# Swapping side chains in a minibinder against a bacterial methyltransferase

The target was a bacterial methyltransferase, or possibly one domain of it.

Target sequence: MTKAEIILWSKLKGKQLNGLKFRRQYGINNYVVDFYCPELRLAIEVDGDVHSYNSRINYDKQRQRDIEALGIKVLRYTNNDVIKNLEGVLNDIITTTSHSPPSQGGDKRKGK

Its binding site combined strands with neighboring loops and helices, and presented hydrophobic, polar and charged groups. The binder was a helical miniprotein of 77 residues.

Starting binder sequence: QDFDAMSPDEVVRFFRRLQRAYGVAALAKDPRYKAVMRAVRAYSLIDDEEIKENPAKFERIKRRLQRSLAELAAALQ

In silico complex, binder last:
Amino acid sequence: MTKAEIILWSKLKGKQLNGLKFRRQYGINNYVVDFYCPELRLAIEVDGDVHSYNSRINYDKQRQRDIEALGIKVLRYTNNDVIKNLEGVLNDIITTTSHSPPSQGGDKRKGK
Amino acid sequence: QDFDAMSPDEVVRFFRRLQRAYGVAALAKDPRYKAVMRAVRAYSLIDDEEIKENPAKFERIKRRLQRSLAELAAALQ
């Protein structure tokens, strides 16, 4: 795992965040997400500091649409968000868990 | 690339780089892609307590990840 992924996982593992089970490197259809909470259908992505290309931007947009079409909410953070503002990231995740309706699996898009 | 020296997280990261470089639609045409995805699923389901209690199972999962990715990567050359 990257440094940012290690830091975030240290706070998600073992049901530390609101008693929720998170898994890492979780397969969703043909994609792999950094962290996933099955109970909330919530994927969390921590972007690396790798090069950005036009093809990567299109890939990431399509990937996110494909995952969200399954009724999975996607939260995305940069490495700097996690390294420099971990409490803000955790608070944002907590806020999202408070608003997620666990039983519906609806069309609700992340609008934040 | 020496897949036998890679941790499971490093294997999965390399696989995700291949997905970005080639696109999932193109990669999924190779039957080895499903083998990698099955290995990733097995890795994602084992937690820290199970690793501690059954290190042999974790080693099998790690080797399965390493080998499945190596076979896919070799096929792409």
């Amino acid at each position: 795992m990257t440094k940012a992924e290690i830091i975030l996982w240290s706070k998600l593992k073992g049901k530390q965040l609101n008693g929720l089970k998170f898994r890492r490197q979780y397969g969703i259809n043909n994609y792999v997400v950094d962290f996933y909470c099955p109970e909330l259908r919530l994927a969390i992505e921590v972007d690396g500091d790798v090069h950005s290309y036009n093809s990567r931007i299109n890939y990431d947009k399509q990937r996110q649409r494909d995952i969200e079409a399954l009724g999975i909410k996607v939260l995305r953070y940069t490495n700097n968000d996690v390294i420099k503002n971990l409490e803000g990231v955790l608070n944002d995740i907590i806020t999202t868990t408070s608003h997620s309706p666990p039983s519906q699996g609806g069309d609700k898009r992340k609008g934040k | 690339q020496d897949f036998d020296a890679m941790s499971p997280d490093e294997v999965v990261r390399f696989f995700r780089r291949l997905q970005r470089a080639y696109g999932v639609a193109a990669l999924a045409k190779d039957p080895r892609y499903k083998a990698v995805m099955r290995a990733v699923r097995a890795y994602s389901l084992i937690d820290d307590e199970e690793i501690k209690e059954n290190p042999a199972k974790f080693e099998r999962i790690k080797r399965r990840l390493q080998r499945s990715l190596a076979e896919l990567a070799a096929a792409l050359q």

All structures and changes in binding described here were computed, and none was measured. Each round applied one or two swaps to the reference, meaning the best design up to that point.

1. Q1P+R16K altered the binder's first residue, which had no stable target contact, and an arginine in helix 1. R16 had lain against target V32, hydrogen-bonded to its backbone and formed salt bridges with D34 and E45, close to the like-charged R63. Predicted binding improved, and both swaps entered the reference. P1 made no lasting contact, while K16 kept target V32 and D34 and hydrogen-bonded to Q25. Binder Y43 also reached target R24. Less repulsion from R63 may have helped, but neither swap was tested alone.

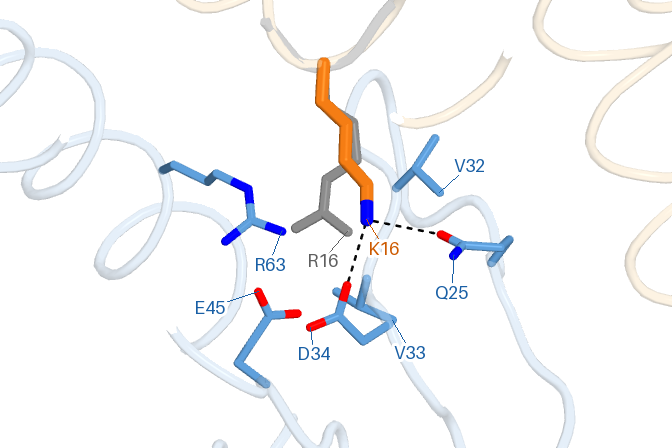
R16K is shown near target Q25, V32, D34, E45 and R63, with the old side chain gray, the new one orange and target residues blue. Throughout, dashed lines are the polar contacts of just the one model drawn; the text counts only contacts that most of the models share.

2. M37E replaced a helix 3 methionine that rested against target N30 and V32. The calculation strongly disfavored it. The glutamate only grazed target N29 and N30, suggesting that a charged group was a poor substitute for a long, nonpolar side chain beside V32.

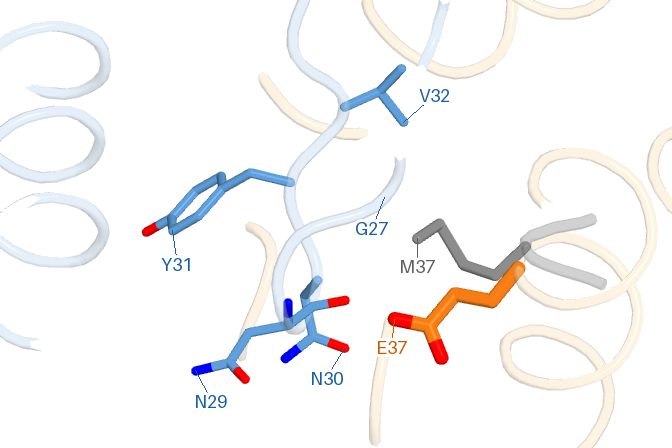
M37E is shown with target N29, N30 and V32.

3. Y33F removed the hydroxyl from a helix 3 tyrosine that touched target N30 and hydrogen-bonded to its backbone. The design ranked higher and became the reference. F33 kept the contact without the hydrogen bond. That bond may not have repaid the cost of stripping water from the hydroxyl, though the contacts alone did not explain the gain.

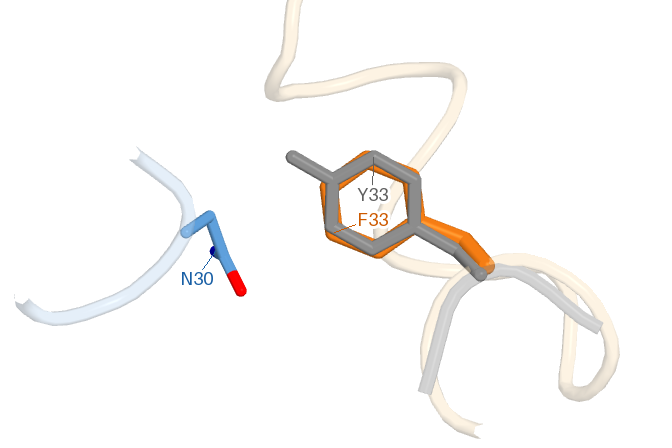
Y33F is shown beside target N30.

4. Q19M exchanged a helix 1 glutamine that also hydrogen-bonded to the backbone of target N30. Predicted binding was essentially unchanged, so Q19 stayed. Methionine brushed target N30, Y31, V32 and Y59, and these light contacts perhaps offset the lost bond.

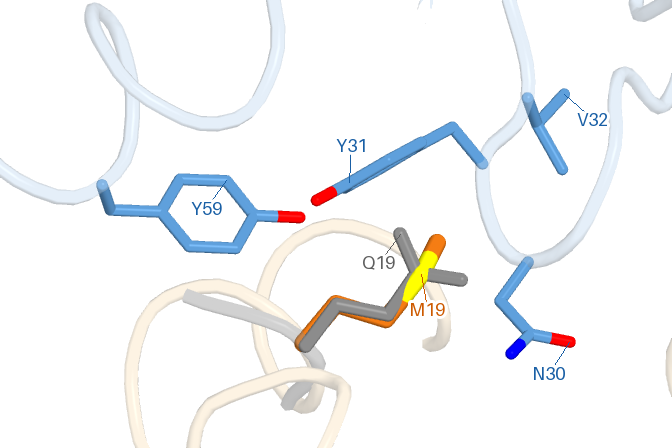
Q19M is shown among target N30, Y31, V32 and Y59.

5. R13H+M37V changed a helix 1 arginine that skimmed target M1 and T2, along with the methionine lying on target N30 and V32. By the model, this design was far less likely to bind. H13 settled against M1, but V37 lost V32 and only brushed N29 and N30. Binder D48 also lost its salt bridges to target K13 and R24. Valine may have been too short, echoing the lost V32 contact in round 2, although R13H could have shared the blame.

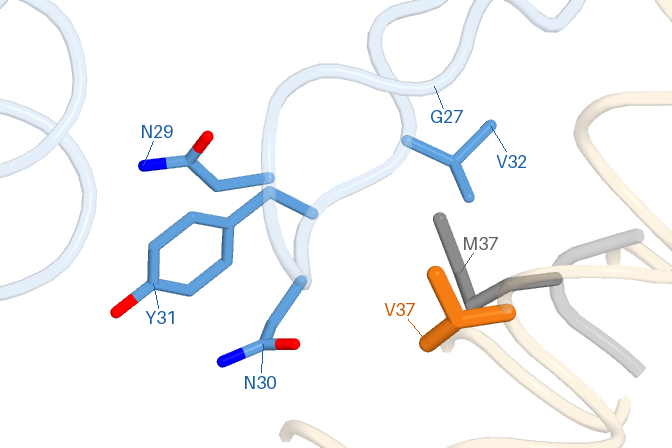
M37V is shown with target N29, N30 and V32.

6. Q19E put an acid in place of the amide bonded to the backbone of target N30. It ranked lower. E19 lay against target Y31 and Y59 and hydrogen-bonded to Y59, while binder R20 traded the vicinity of target R56 for that of R63. A carboxylate cannot donate a hydrogen bond, but methionine had given up that bond without penalty, so the added charge was the likelier problem.

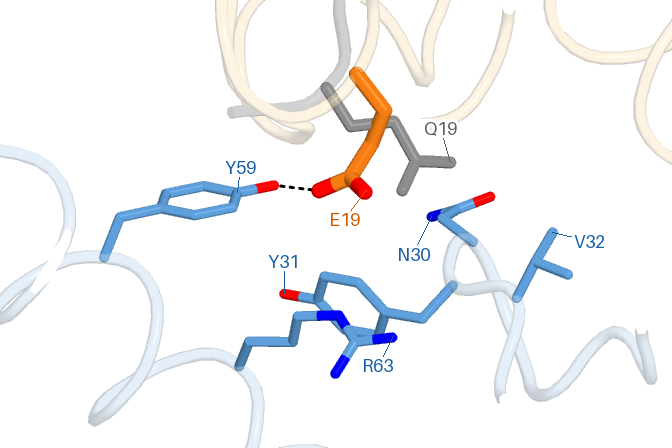
Q19E is shown near target N30, Y31, Y59 and R63.

7. L45I reshaped a helix 3 leucine that leaned on target R23 and bonded to it through the binder's backbone. The ranking hardly moved, and L45 was retained. Isoleucine kept only the backbone hydrogen bond, which suggested that the side-chain contact contributed little.

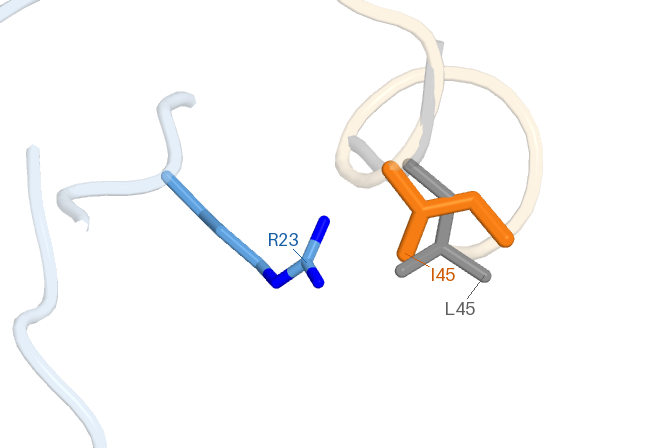
L45I is shown beside target R23.

8. Q19W+Y43H replaced the glutamine bonded to target N30 and a helix 3 tyrosine resting on target Q25. Together they were predicted to weaken binding greatly. W19 met target Y31 and Y59, hydrogen-bonding to the latter, while H43 had no consistent partner. Binder V24 left target N30, and binder D48 lost both salt bridges. Extra bulk at 19, lost contact at 43 or both could have been responsible.

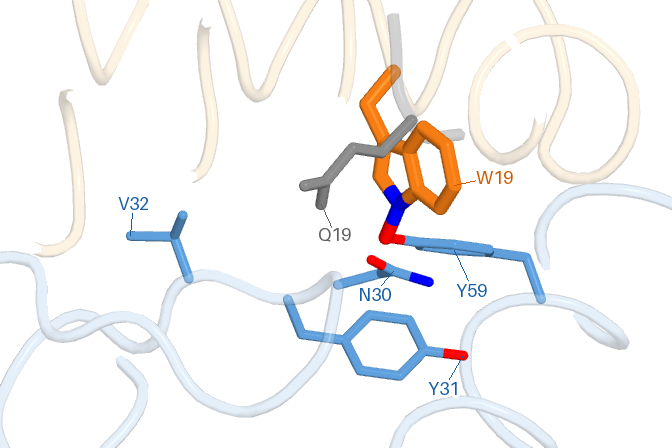
Q19W is shown among target N30, Y31, V32 and Y59.

9. Q19D substituted a short acid for the same glutamine, the partner of target N30's backbone. Predicted binding fell sharply. D19 hydrogen-bonded to target Y59 instead, binder V24 lost N30, and binder D48 lost its bridge to target R24. With round 6, this suggested that negative charge suited the position poorly and that a bond to Y59 did not compensate.

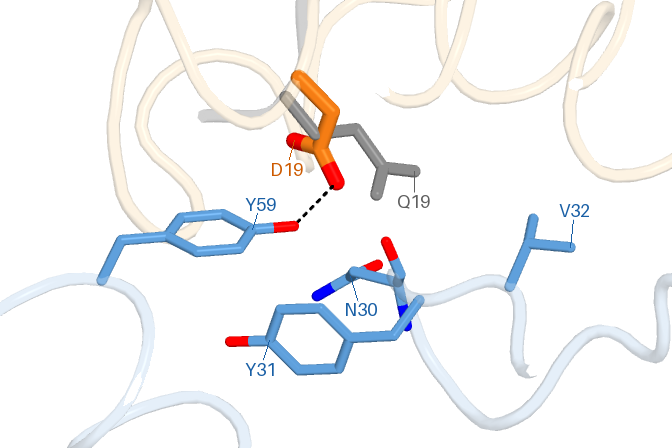
Q19D is shown with target N30, Y31, V32 and Y59.

10. K16P exchanged the lysine that engaged target Q25, V32 and D34. The design ranked far lower. Proline gave up all three and touched target Y59. Binder R20 lost its salt bridge to target D60, and binder V24 and M37 came away from target N30. Having no backbone amide hydrogen, proline probably distorted helix 1 as well as removing a useful charge.

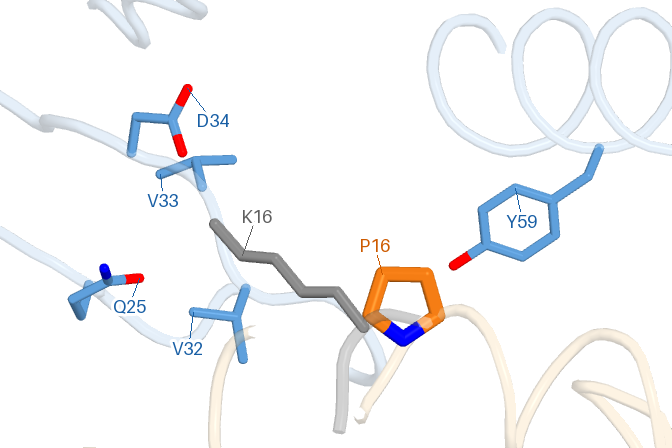
K16P is shown near target Q25, V32, D34 and Y59.

11. V12Q+R20L altered two helix 1 residues. V12 had nestled against target Q25 and V32, while R20 had lain along target R56 and Y59 and paired with D60. The calculation heavily disfavored the pair. The model could not place the binder reliably, so no new contacts could be read. Added polarity beside V32 and removal of D60's partner were both plausible causes.

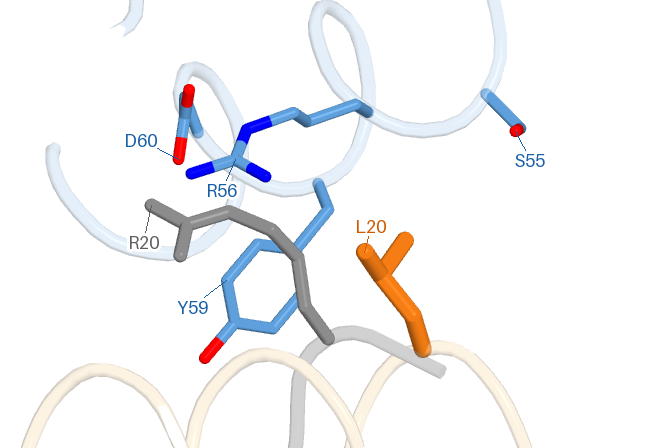
R20L is shown with target R56, Y59 and D60.

12. K16F+R20Y put aromatic rings in place of the positive side chains paired with target D34 and D60. Predicted binding was greatly reduced. F16 only skimmed target R63, whereas Y20 stayed against R56 and Y59 and hydrogen-bonded to D60. Binder Q19 lost its bond to target N30. Giving up both salt bridges probably mattered, although the swaps' separate effects were unknown.

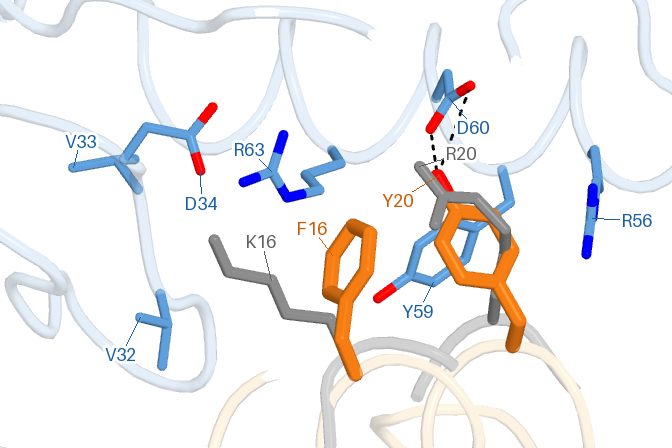
K16F+R20Y is shown near target V32, D34, R56, Y59, D60 and R63.

13. F33W enlarged the ring that sat against target N30. The model judged binding much less likely. Tryptophan held no stable target contact, binder D9 parted from target M1, and binder D48 from target R24. Since tyrosine and phenylalanine had both reached N30, the larger ring presumably fitted poorly and shifted the binder.

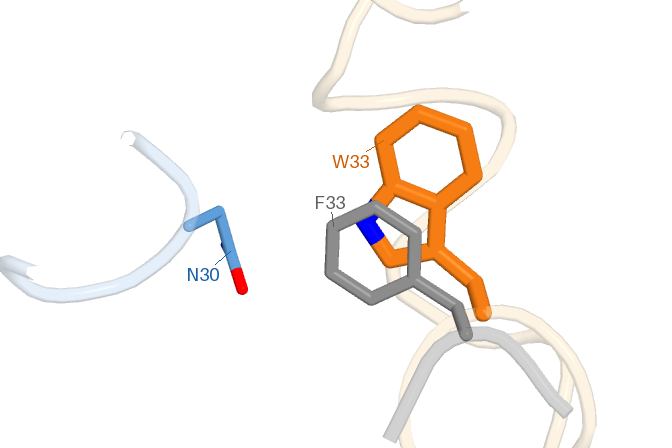
F33W is shown beside target N30.

14. S44D+D48L changed a helix 3 serine touching target Y26 and the helix 4 aspartate bridging to target K13 and R24. This design ranked far below the reference. D44 kept Y26 and gained hydrogen bonds to target R23 and G27, but L48 found no lasting partner and binder L45 lost its backbone bond to R23. The missing salt bridges may have outweighed the new bonds, though neither swap was isolated.

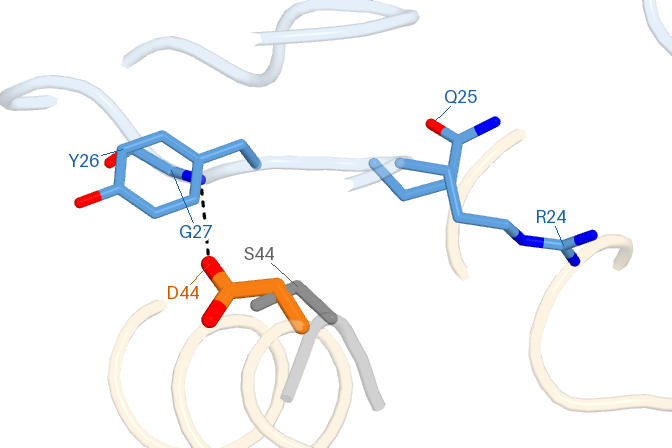
S44D is shown with target R24, Q25, Y26 and G27.

15. V40T replaced a methyl group with a hydroxyl on a helix 3 residue touching target V32. It was predicted to strengthen binding and was carried forward. Threonine, which is shaped much like valine, kept that contact. No new interaction appeared to explain the gain.

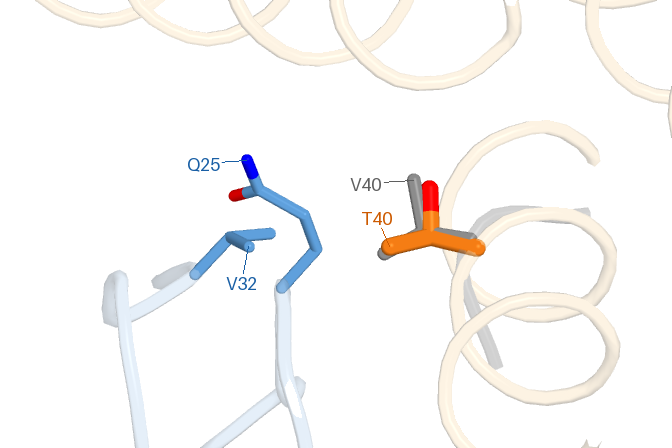
V40T is shown near target Q25 and V32.

16. V24A shortened a helix 2 valine set against target N30, Y31 and Y59. The calculation showed no clear preference, so the reference stood. Alanine lost N30 but kept both tyrosines. New hydrogen bonds, from binder D9 to target Q25 and from binder S44 to the backbone of target R24, may have balanced the loss.

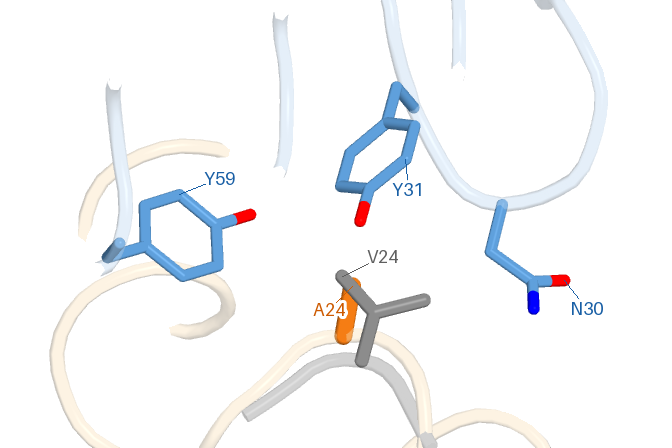
V24A is shown with target N30, Y31 and Y59.

The best design overall came from round 15 and carried Q1P+R16K+Y33F+V40T. It ranked far above the start, and its interface was predicted with confidence.

Final binder sequence: PDFDAMSPDEVVRFFKRLQRAYGVAALAKDPRFKAVMRATRAYSLIDDEEIKENPAKFERIKRRLQRSLAELAAALQ

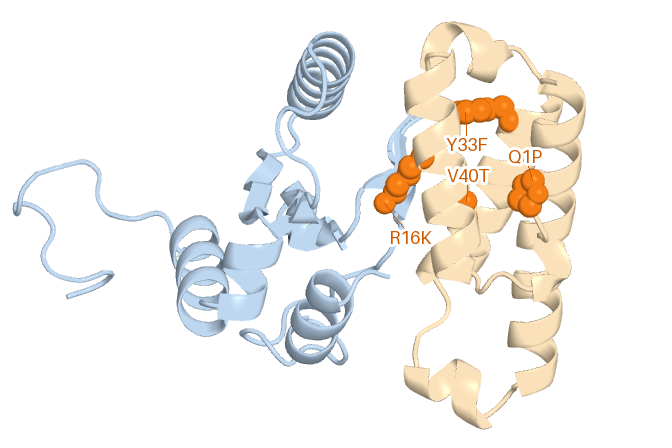
The final complex is shown with the target pale blue, the binder pale orange and side chains that differ from the start as orange spheres.

The predictions favored a binder that surrounded target V32 with V12, F15, K16, M37 and T40, and met target N30 with Q19, V24, A28, F33 and M37. Methionine was preferred to glutamate at 37, threonine to valine at 40, and phenylalanine to tyrosine or tryptophan at 33. Position 19 accepted neutral glutamine or methionine, while 24 and 45 tolerated modest nonpolar swaps. Binder R41, Y43, S44 and L45 lined the target stretch from R23 to G27.

Around this core, the favored design matched charges. Binder K16 and R20 faced target D34 and D60, binder D47 faced target K21, and binder D48 faced target K13 and R24. Of these, D47 was never varied, and R20 and D48 changed only in paired swaps. The predictions argued against acids at 19 or 37, proline at 16, tryptophan at 33, and combinations that removed the charges at 16, 20 or 48.